# Reading a nanobody interface on a DUF1491 protein, one edit at a time

The target is a DUF1491 domain-containing protein from Alphaproteobacteria, and the binder is a 124-residue nanobody (VHH).

Target sequence: MLHELKTEIWVGALIARAQIAGASAYVVKKGDLDVGSVIVKTASLNCPAELLVPSRNMSGDVIFVRFEPNQRLDGSVERSREFAIDQYIQKRIAQDRDLWVVEIEDKHGRNFLIEPVE

Starting nanobody: DVQLVESGGGLVHPGGSLRLSCAASGRTSGISVMGWFRQAPGKDREFVAAIFLIGSSTYYADSVQGRFTISRDNDKNSVYLQMNSLKPEDTAVYYCAAADALYDDDEFPGFPYWGRGTQVTVSS

Numbering runs sequentially along each chain, with no antibody scheme applied. Every structure and outcome here is computed, and none has been measured.

The starting design sits against a target helix that includes E82 through A94. From the binder's CDR2, F52 lies across target F83, D86, Q87 and Q90, while S57 and Y59 hydrogen bond to D86. Binder Y59 also touches E82 and F83, and I54 meets Q90 and I93. In CDR1, S32 rests on target Q90. In CDR3, A101 touches target Q90, L102 touches A94, D104 forms a salt bridge with K91, and F111 contacts L73 and F83.

Each step makes one edit to the incumbent, meaning the best design so far. Edits always refer to binder residues.

## Step 1: F111G

This edit removes a CDR3 ring that rests on target L73 and F83. The variant scores about level with the incumbent, so the starting design stays.

G111 makes no consistent contact, but the pose shifts and binder F108 moves against target F83. One phenylalanine may be covering for the other, which would explain why so large a deletion makes so little difference.

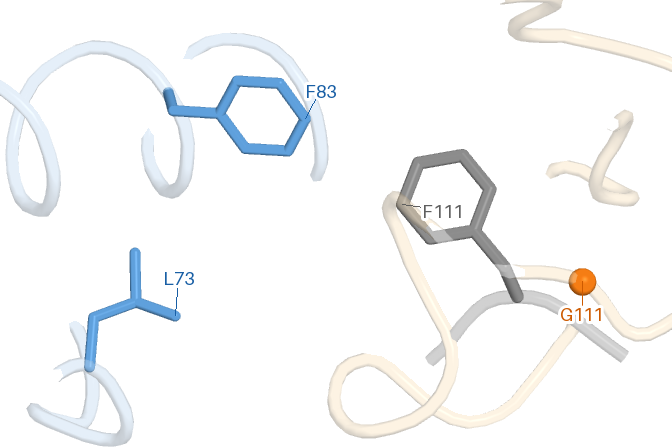
F111G beside target L73 and F83, with the old side chain in gray, the new one in orange and target residues in blue. Here and below, any dashes link polar atoms that lie close in one sampled model; the text goes by what most predictions agree on, which may be fewer bonds.

## Step 2: Y59N

Binder Y59 in CDR2 lies against target E82 and F83, hydrogen bonding to D86 and the E82 backbone. Replacing it with asparagine is predicted to destabilize the complex.

The variant cannot be placed reliably on the target. Asparagine can hydrogen bond, but it probably lacks the reach and broad surface that let tyrosine do both jobs.

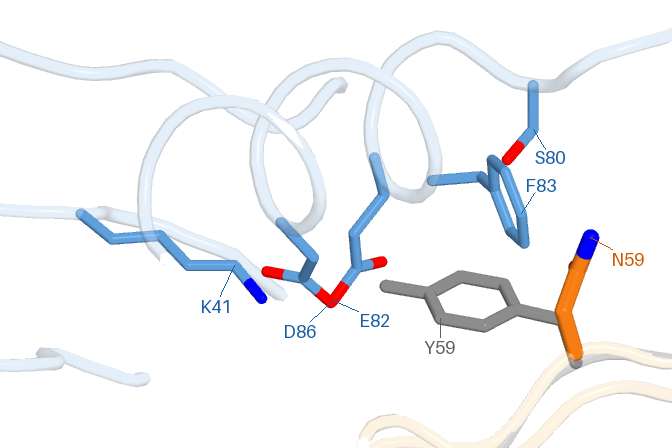
Y59N, laid onto the earlier design's pose, near target E82, F83 and D86.

## Step 3: L53R

Arginine replaces a CDR2 leucine that has no consistent contact with the target. The result scores above the starting design and becomes the incumbent.

R53 only grazes target Q90, so the contacts do not explain the gain. Trading an apparently unused hydrophobic side chain for a charged one might suit the edge of the interface, but that is a guess.

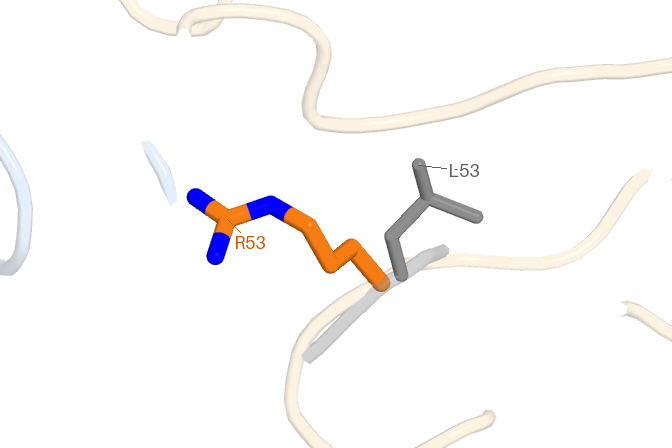
L53R, with no target residue near enough to be drawn.

## Step 4: Y59A

In the new incumbent, binder Y59 touches target V77, E82 and F83 and hydrogen bonds to D86. Cutting it back to alanine scores far below that design.

No dependable binding arrangement emerges. A methyl group offers neither the ring's packing nor the hydroxyl's hydrogen bonding, though this edit cannot tell us which loss matters more.

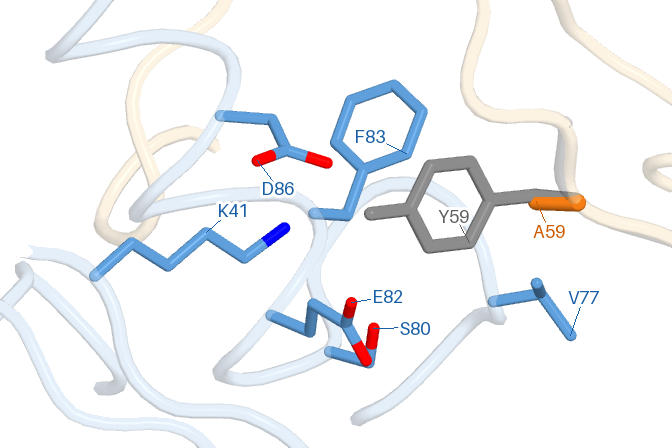
Y59A, superimposed on the earlier design's pose, with target V77, E82, F83 and D86 nearby.

## Step 5: S32D

The small CDR1 residue S32 sits against target Q90, and here it becomes aspartate. The edit is predicted to destabilize the complex severely.

The model leaves the binder's placement uncertain. Aspartate adds both bulk and a charge that is costly to shield from water, and either could be a problem so close to the helix.

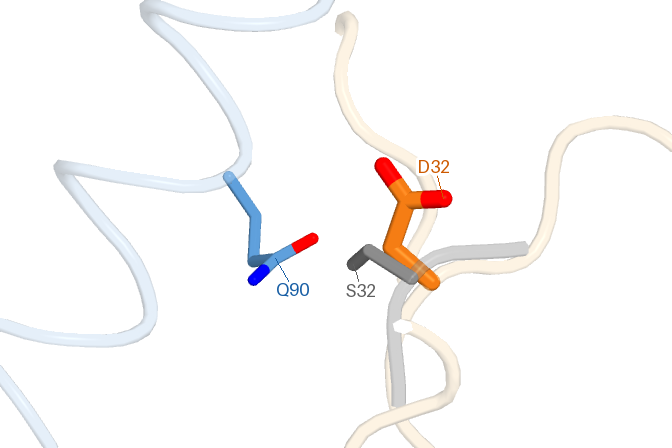
S32D next to target Q90.

## Step 6: S32T

Threonine goes into the same spot against target Q90, keeping serine's hydroxyl and adding a methyl group. This variant falls far below the incumbent.

Again there is no trustworthy pose. Since a neutral replacement also fares badly, charge is unlikely to be the whole story at position 32. Limited room would fit both results.

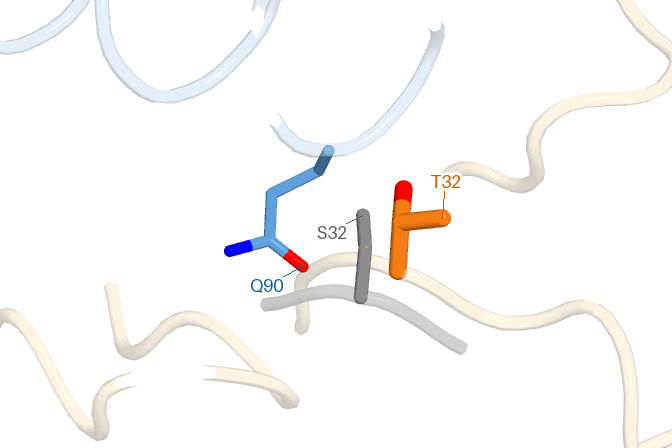
S32T alongside target Q90.

## Step 7: F52L

Binder F52 in CDR2 covers target F83, D86, Q87 and Q90. With leucine in its place, the design scores below the incumbent.

L52 only brushes F83, D86 and Q90, and the binder shifts. Binder I54 loses its hold on Q90 and I93, and S57 loses its hydrogen bond to D86. New contacts form from binder V33, F37 and R45 to target F83, L73 and D74 respectively, without making up the difference. The flat ring seems to position its CDR2 neighbors as well as making contacts of its own.

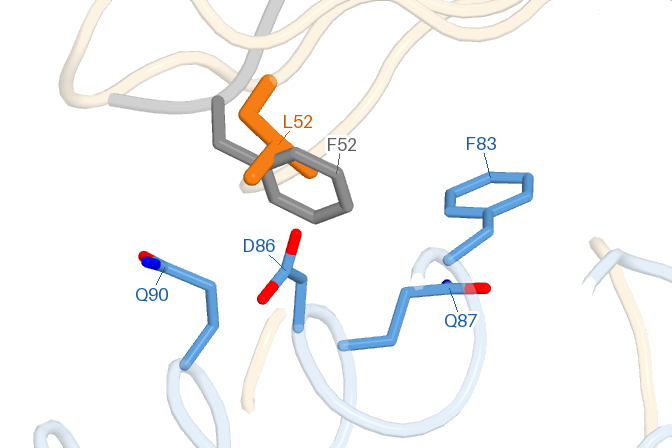
F52L facing target F83, D86, Q87 and Q90.

## Step 8: A101I

In CDR3, A101 touches target Q90, and the edit gives it a larger, branched side chain. Isoleucine is predicted to stabilize the complex, so it joins R53 in the incumbent.

I101 leans on target K91, whose long hydrocarbon stem can partner a nonpolar group. Binder L102 lets go of A94, but E107 now touches target Q71, F108 makes a backbone hydrogen bond to Q71, and Y59 gains a hydrogen bond to the F83 backbone. The benefit may come from reseating CDR3 as much as from the added packing.

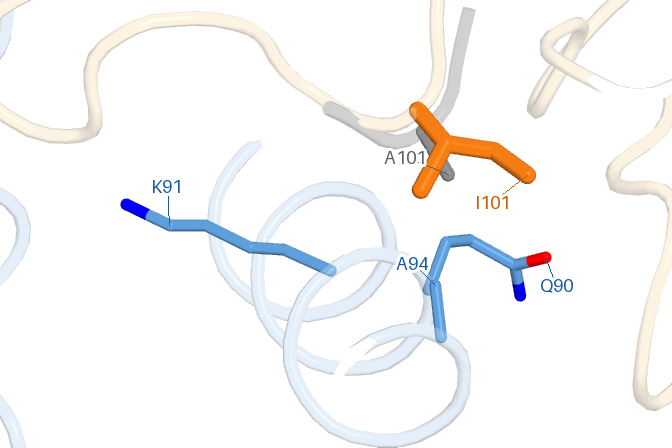
A101I near target Q90, K91 and A94.

## Step 9: P109G

Glycine replaces a CDR3 proline that makes no lasting contact with the target. The predicted complex is strongly destabilized.

The binder has no well-defined placement, and there is no direct contact whose loss could account for that. Proline restricts the backbone while glycine frees it, so P109 plausibly holds neighboring E107 and F108 in position.

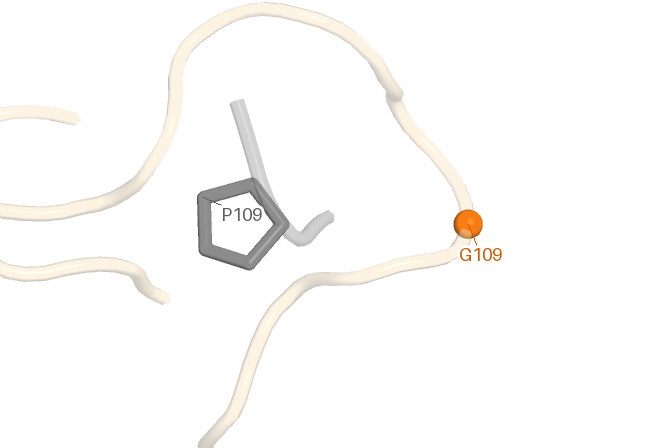
P109G, laid onto the earlier design's pose, with no target residue within drawing distance.

## Step 10: F52M

Methionine takes over from the ring that spans target F83, D86, Q87 and Q90. It scores far below the incumbent.

No reliable pose is found. Methionine is hydrophobic and fairly large, but it is flexible and has no flat face. Together with the leucine result, this suggests that position 52 needs a particular shape as well as nonpolar character.

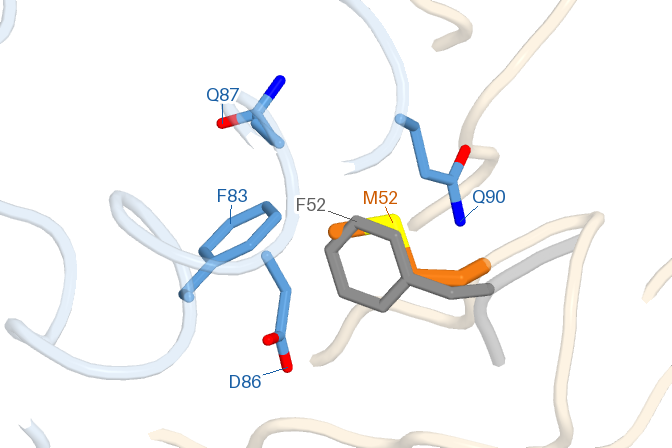
F52M with target F83, D86, Q87 and Q90.

## Step 11: I54T

Binder I54 in CDR2 contacts target Q90 and I93 and makes a backbone hydrogen bond to Q90. Changing it to threonine is predicted to destabilize the complex by a wide margin.

The resulting placement is too uncertain to interpret. Threonine keeps the branching and could in principle keep the backbone bond, so the likelier cause is a smaller, more polar side chain facing hydrophobic I93.

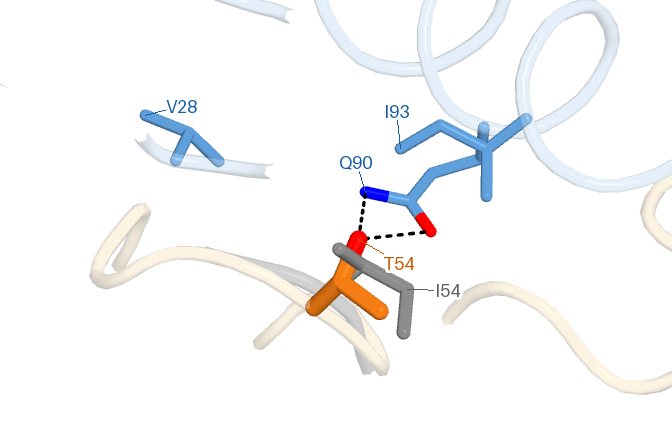
I54T near target V28, Q90 and I93.

## Step 12: F52Y

This edit adds a hydroxyl to the ring lying on target F83, D86, Q87 and Q90. The variant lands far below the incumbent.

The prediction does not settle on a credible pose. The hydroxyl may clash, or be buried without a partner. A snug site shaped for phenylalanine would account for leucine, methionine and tyrosine alike.

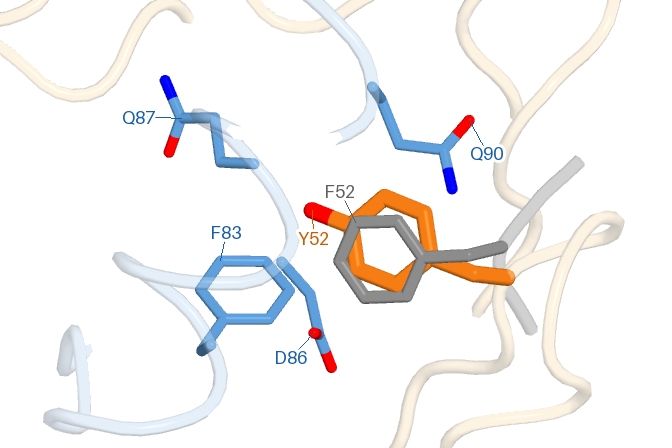
F52Y beside target F83, D86, Q87 and Q90.

## Step 13: D105Y

In the incumbent, CDR3 residue D105 forms a salt bridge with target K91. Tyrosine here is predicted to destabilize the complex substantially.

The binder's position becomes uncertain. The edit removes a negative charge opposite a lysine and inserts a bulky ring, and either change could disturb this part of the loop.

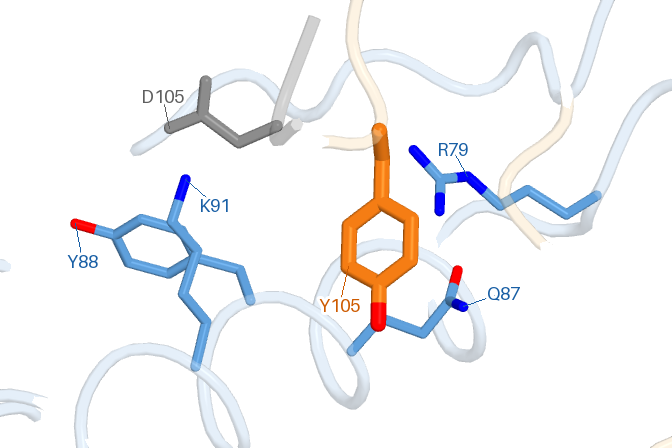
D105Y among target R79, Q87, Y88 and K91.

## Step 14: Y59L

Binder Y59 now touches target V77, E82 and F83, with hydrogen bonds to D86 and the backbones of E82 and F83. Substituting leucine puts the design far below the incumbent.

There is no dependable pose to inspect. Leucine offers nonpolar surface but no side-chain hydrogen bonds, which suggests that hydrophobic bulk alone cannot fill this role.

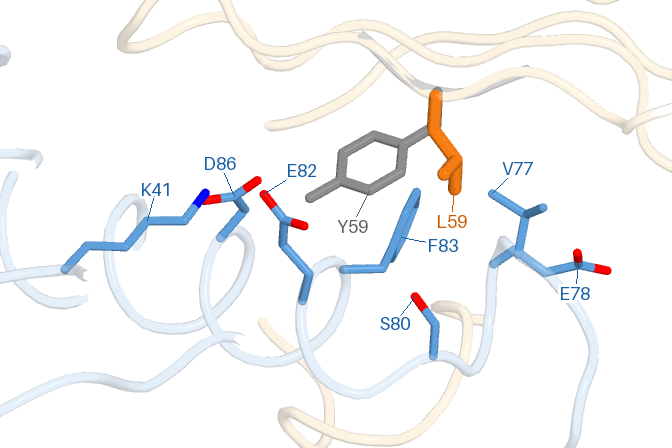
Y59L, overlaid on the earlier design's pose, near target V77, E82, F83 and D86.

## Step 15: Y59R

Arginine replaces the same tyrosine, which packs against target V77, E82 and F83 and hydrogen bonds to D86 and the nearby backbone. The edit is predicted to destabilize the complex greatly.

Although acidic E82 and D86 are close by, the model finds no convincing placement. All the replacements at position 59 fit one reading: the site favors a rigid ring that packs while holding a hydroxyl at the right distance.

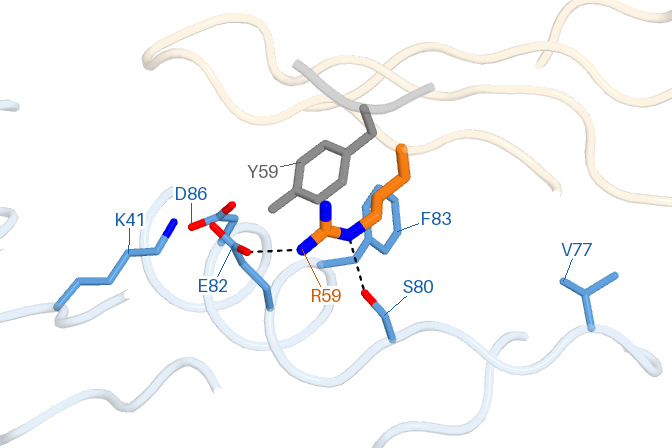
Y59R with target K41, V77, E82, F83 and D86.

## Step 16: S56R

CDR2 residue S56 has no regular contact with the target and is changed to arginine. This design scores above the incumbent and takes its place, carrying R53 and I101 along.

R56 reaches Y26 on a target strand. Binder S57 also gains a hydrogen bond to target K41, and F108 comes against E78. Arginine's long chain and flat guanidinium group suit an aromatic partner, so the gain probably reflects an interface extended beyond the helix.

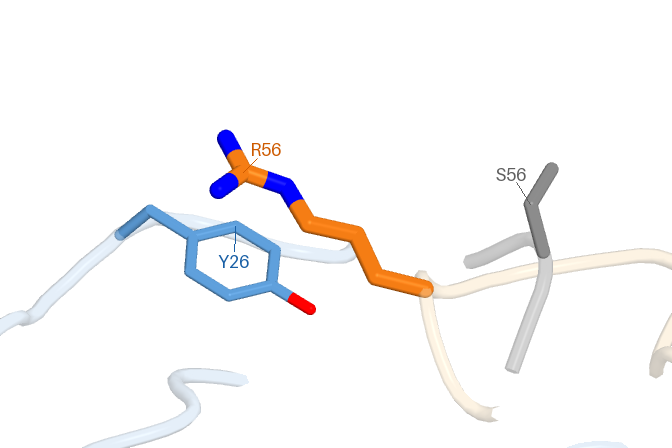
S56R next to target Y26.

## Step 17: P109G

The proline-to-glycine edit is now made in the design containing R56, where P109 still has no consistent target contact. It scores far below the incumbent.

G109 does not engage the target either, and the pose shifts. Binder F47 and Y59 both lose target V77, and E107 loses Q71. These losses away from the edited residue support the idea that proline acts through the shape of CDR3.

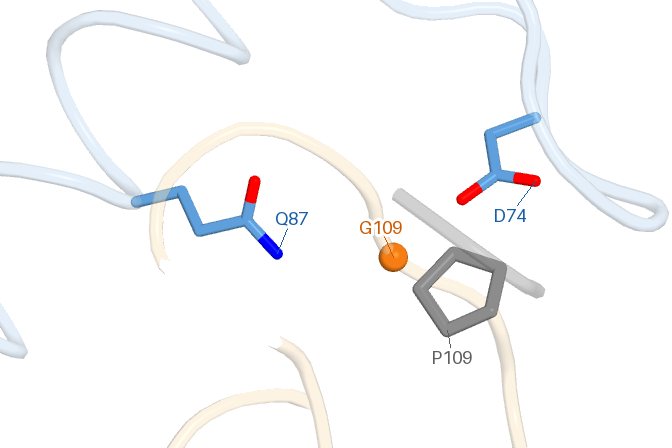
P109G with target D74 and Q87.

## What this target wants from a binder

The best design is the one from step 16, L53R/S56R/A101I. It scores far above the start, and its interface is predicted with confidence.

Final nanobody: DVQLVESGGGLVHPGGSLRLSCAASGRTSGISVMGWFRQAPGKDREFVAAIFRIGRSTYYADSVQGRFTISRDNDKNSVYLQMNSLKPEDTAVYYCAAADILYDDDEFPGFPYWGRGTQVTVSS

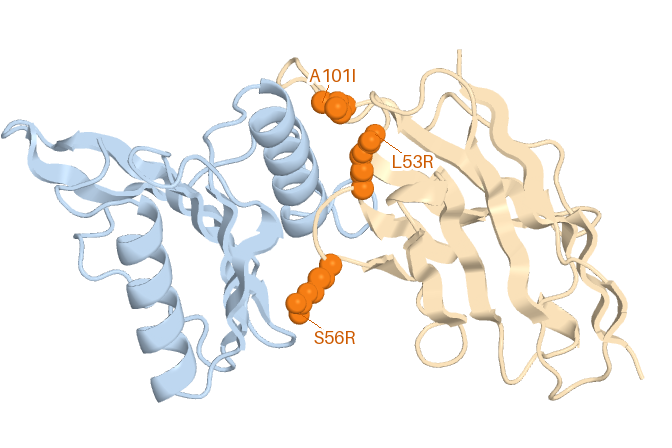
The whole final complex, with the target in pale blue, the binder in pale orange and side chains that differ from the start as orange spheres.

The predictions favor a closely fitted core on the target helix. Binder position 52 prefers phenylalanine across F83, D86, Q87 and Q90, and position 59 prefers tyrosine, which combines packing with hydrogen bonds to D86 and the helix backbone. Position 54 favors hydrophobic isoleucine against I93, while position 32 favors a small serine beside Q90.

In CDR3, the predictions favor isoleucine at 101 and aspartate at 105, both engaging target K91, with proline at 109 apparently shaping the loop. In the final model, binder E107 also forms salt bridges with target R72 and R79, and F108 contacts Q71, E78, F83 and Q87, though neither position was edited.

The predicted gains come from positions with little or no initial contact: isoleucine at 101, arginine at 56 reaching target Y26, and arginine at 53 for reasons that remain unclear. The models argue against enlarging S32, making I54 polar, replacing F52 or Y59 even with similar residues, trading D105 for a bulky neutral ring, or loosening the backbone at P109.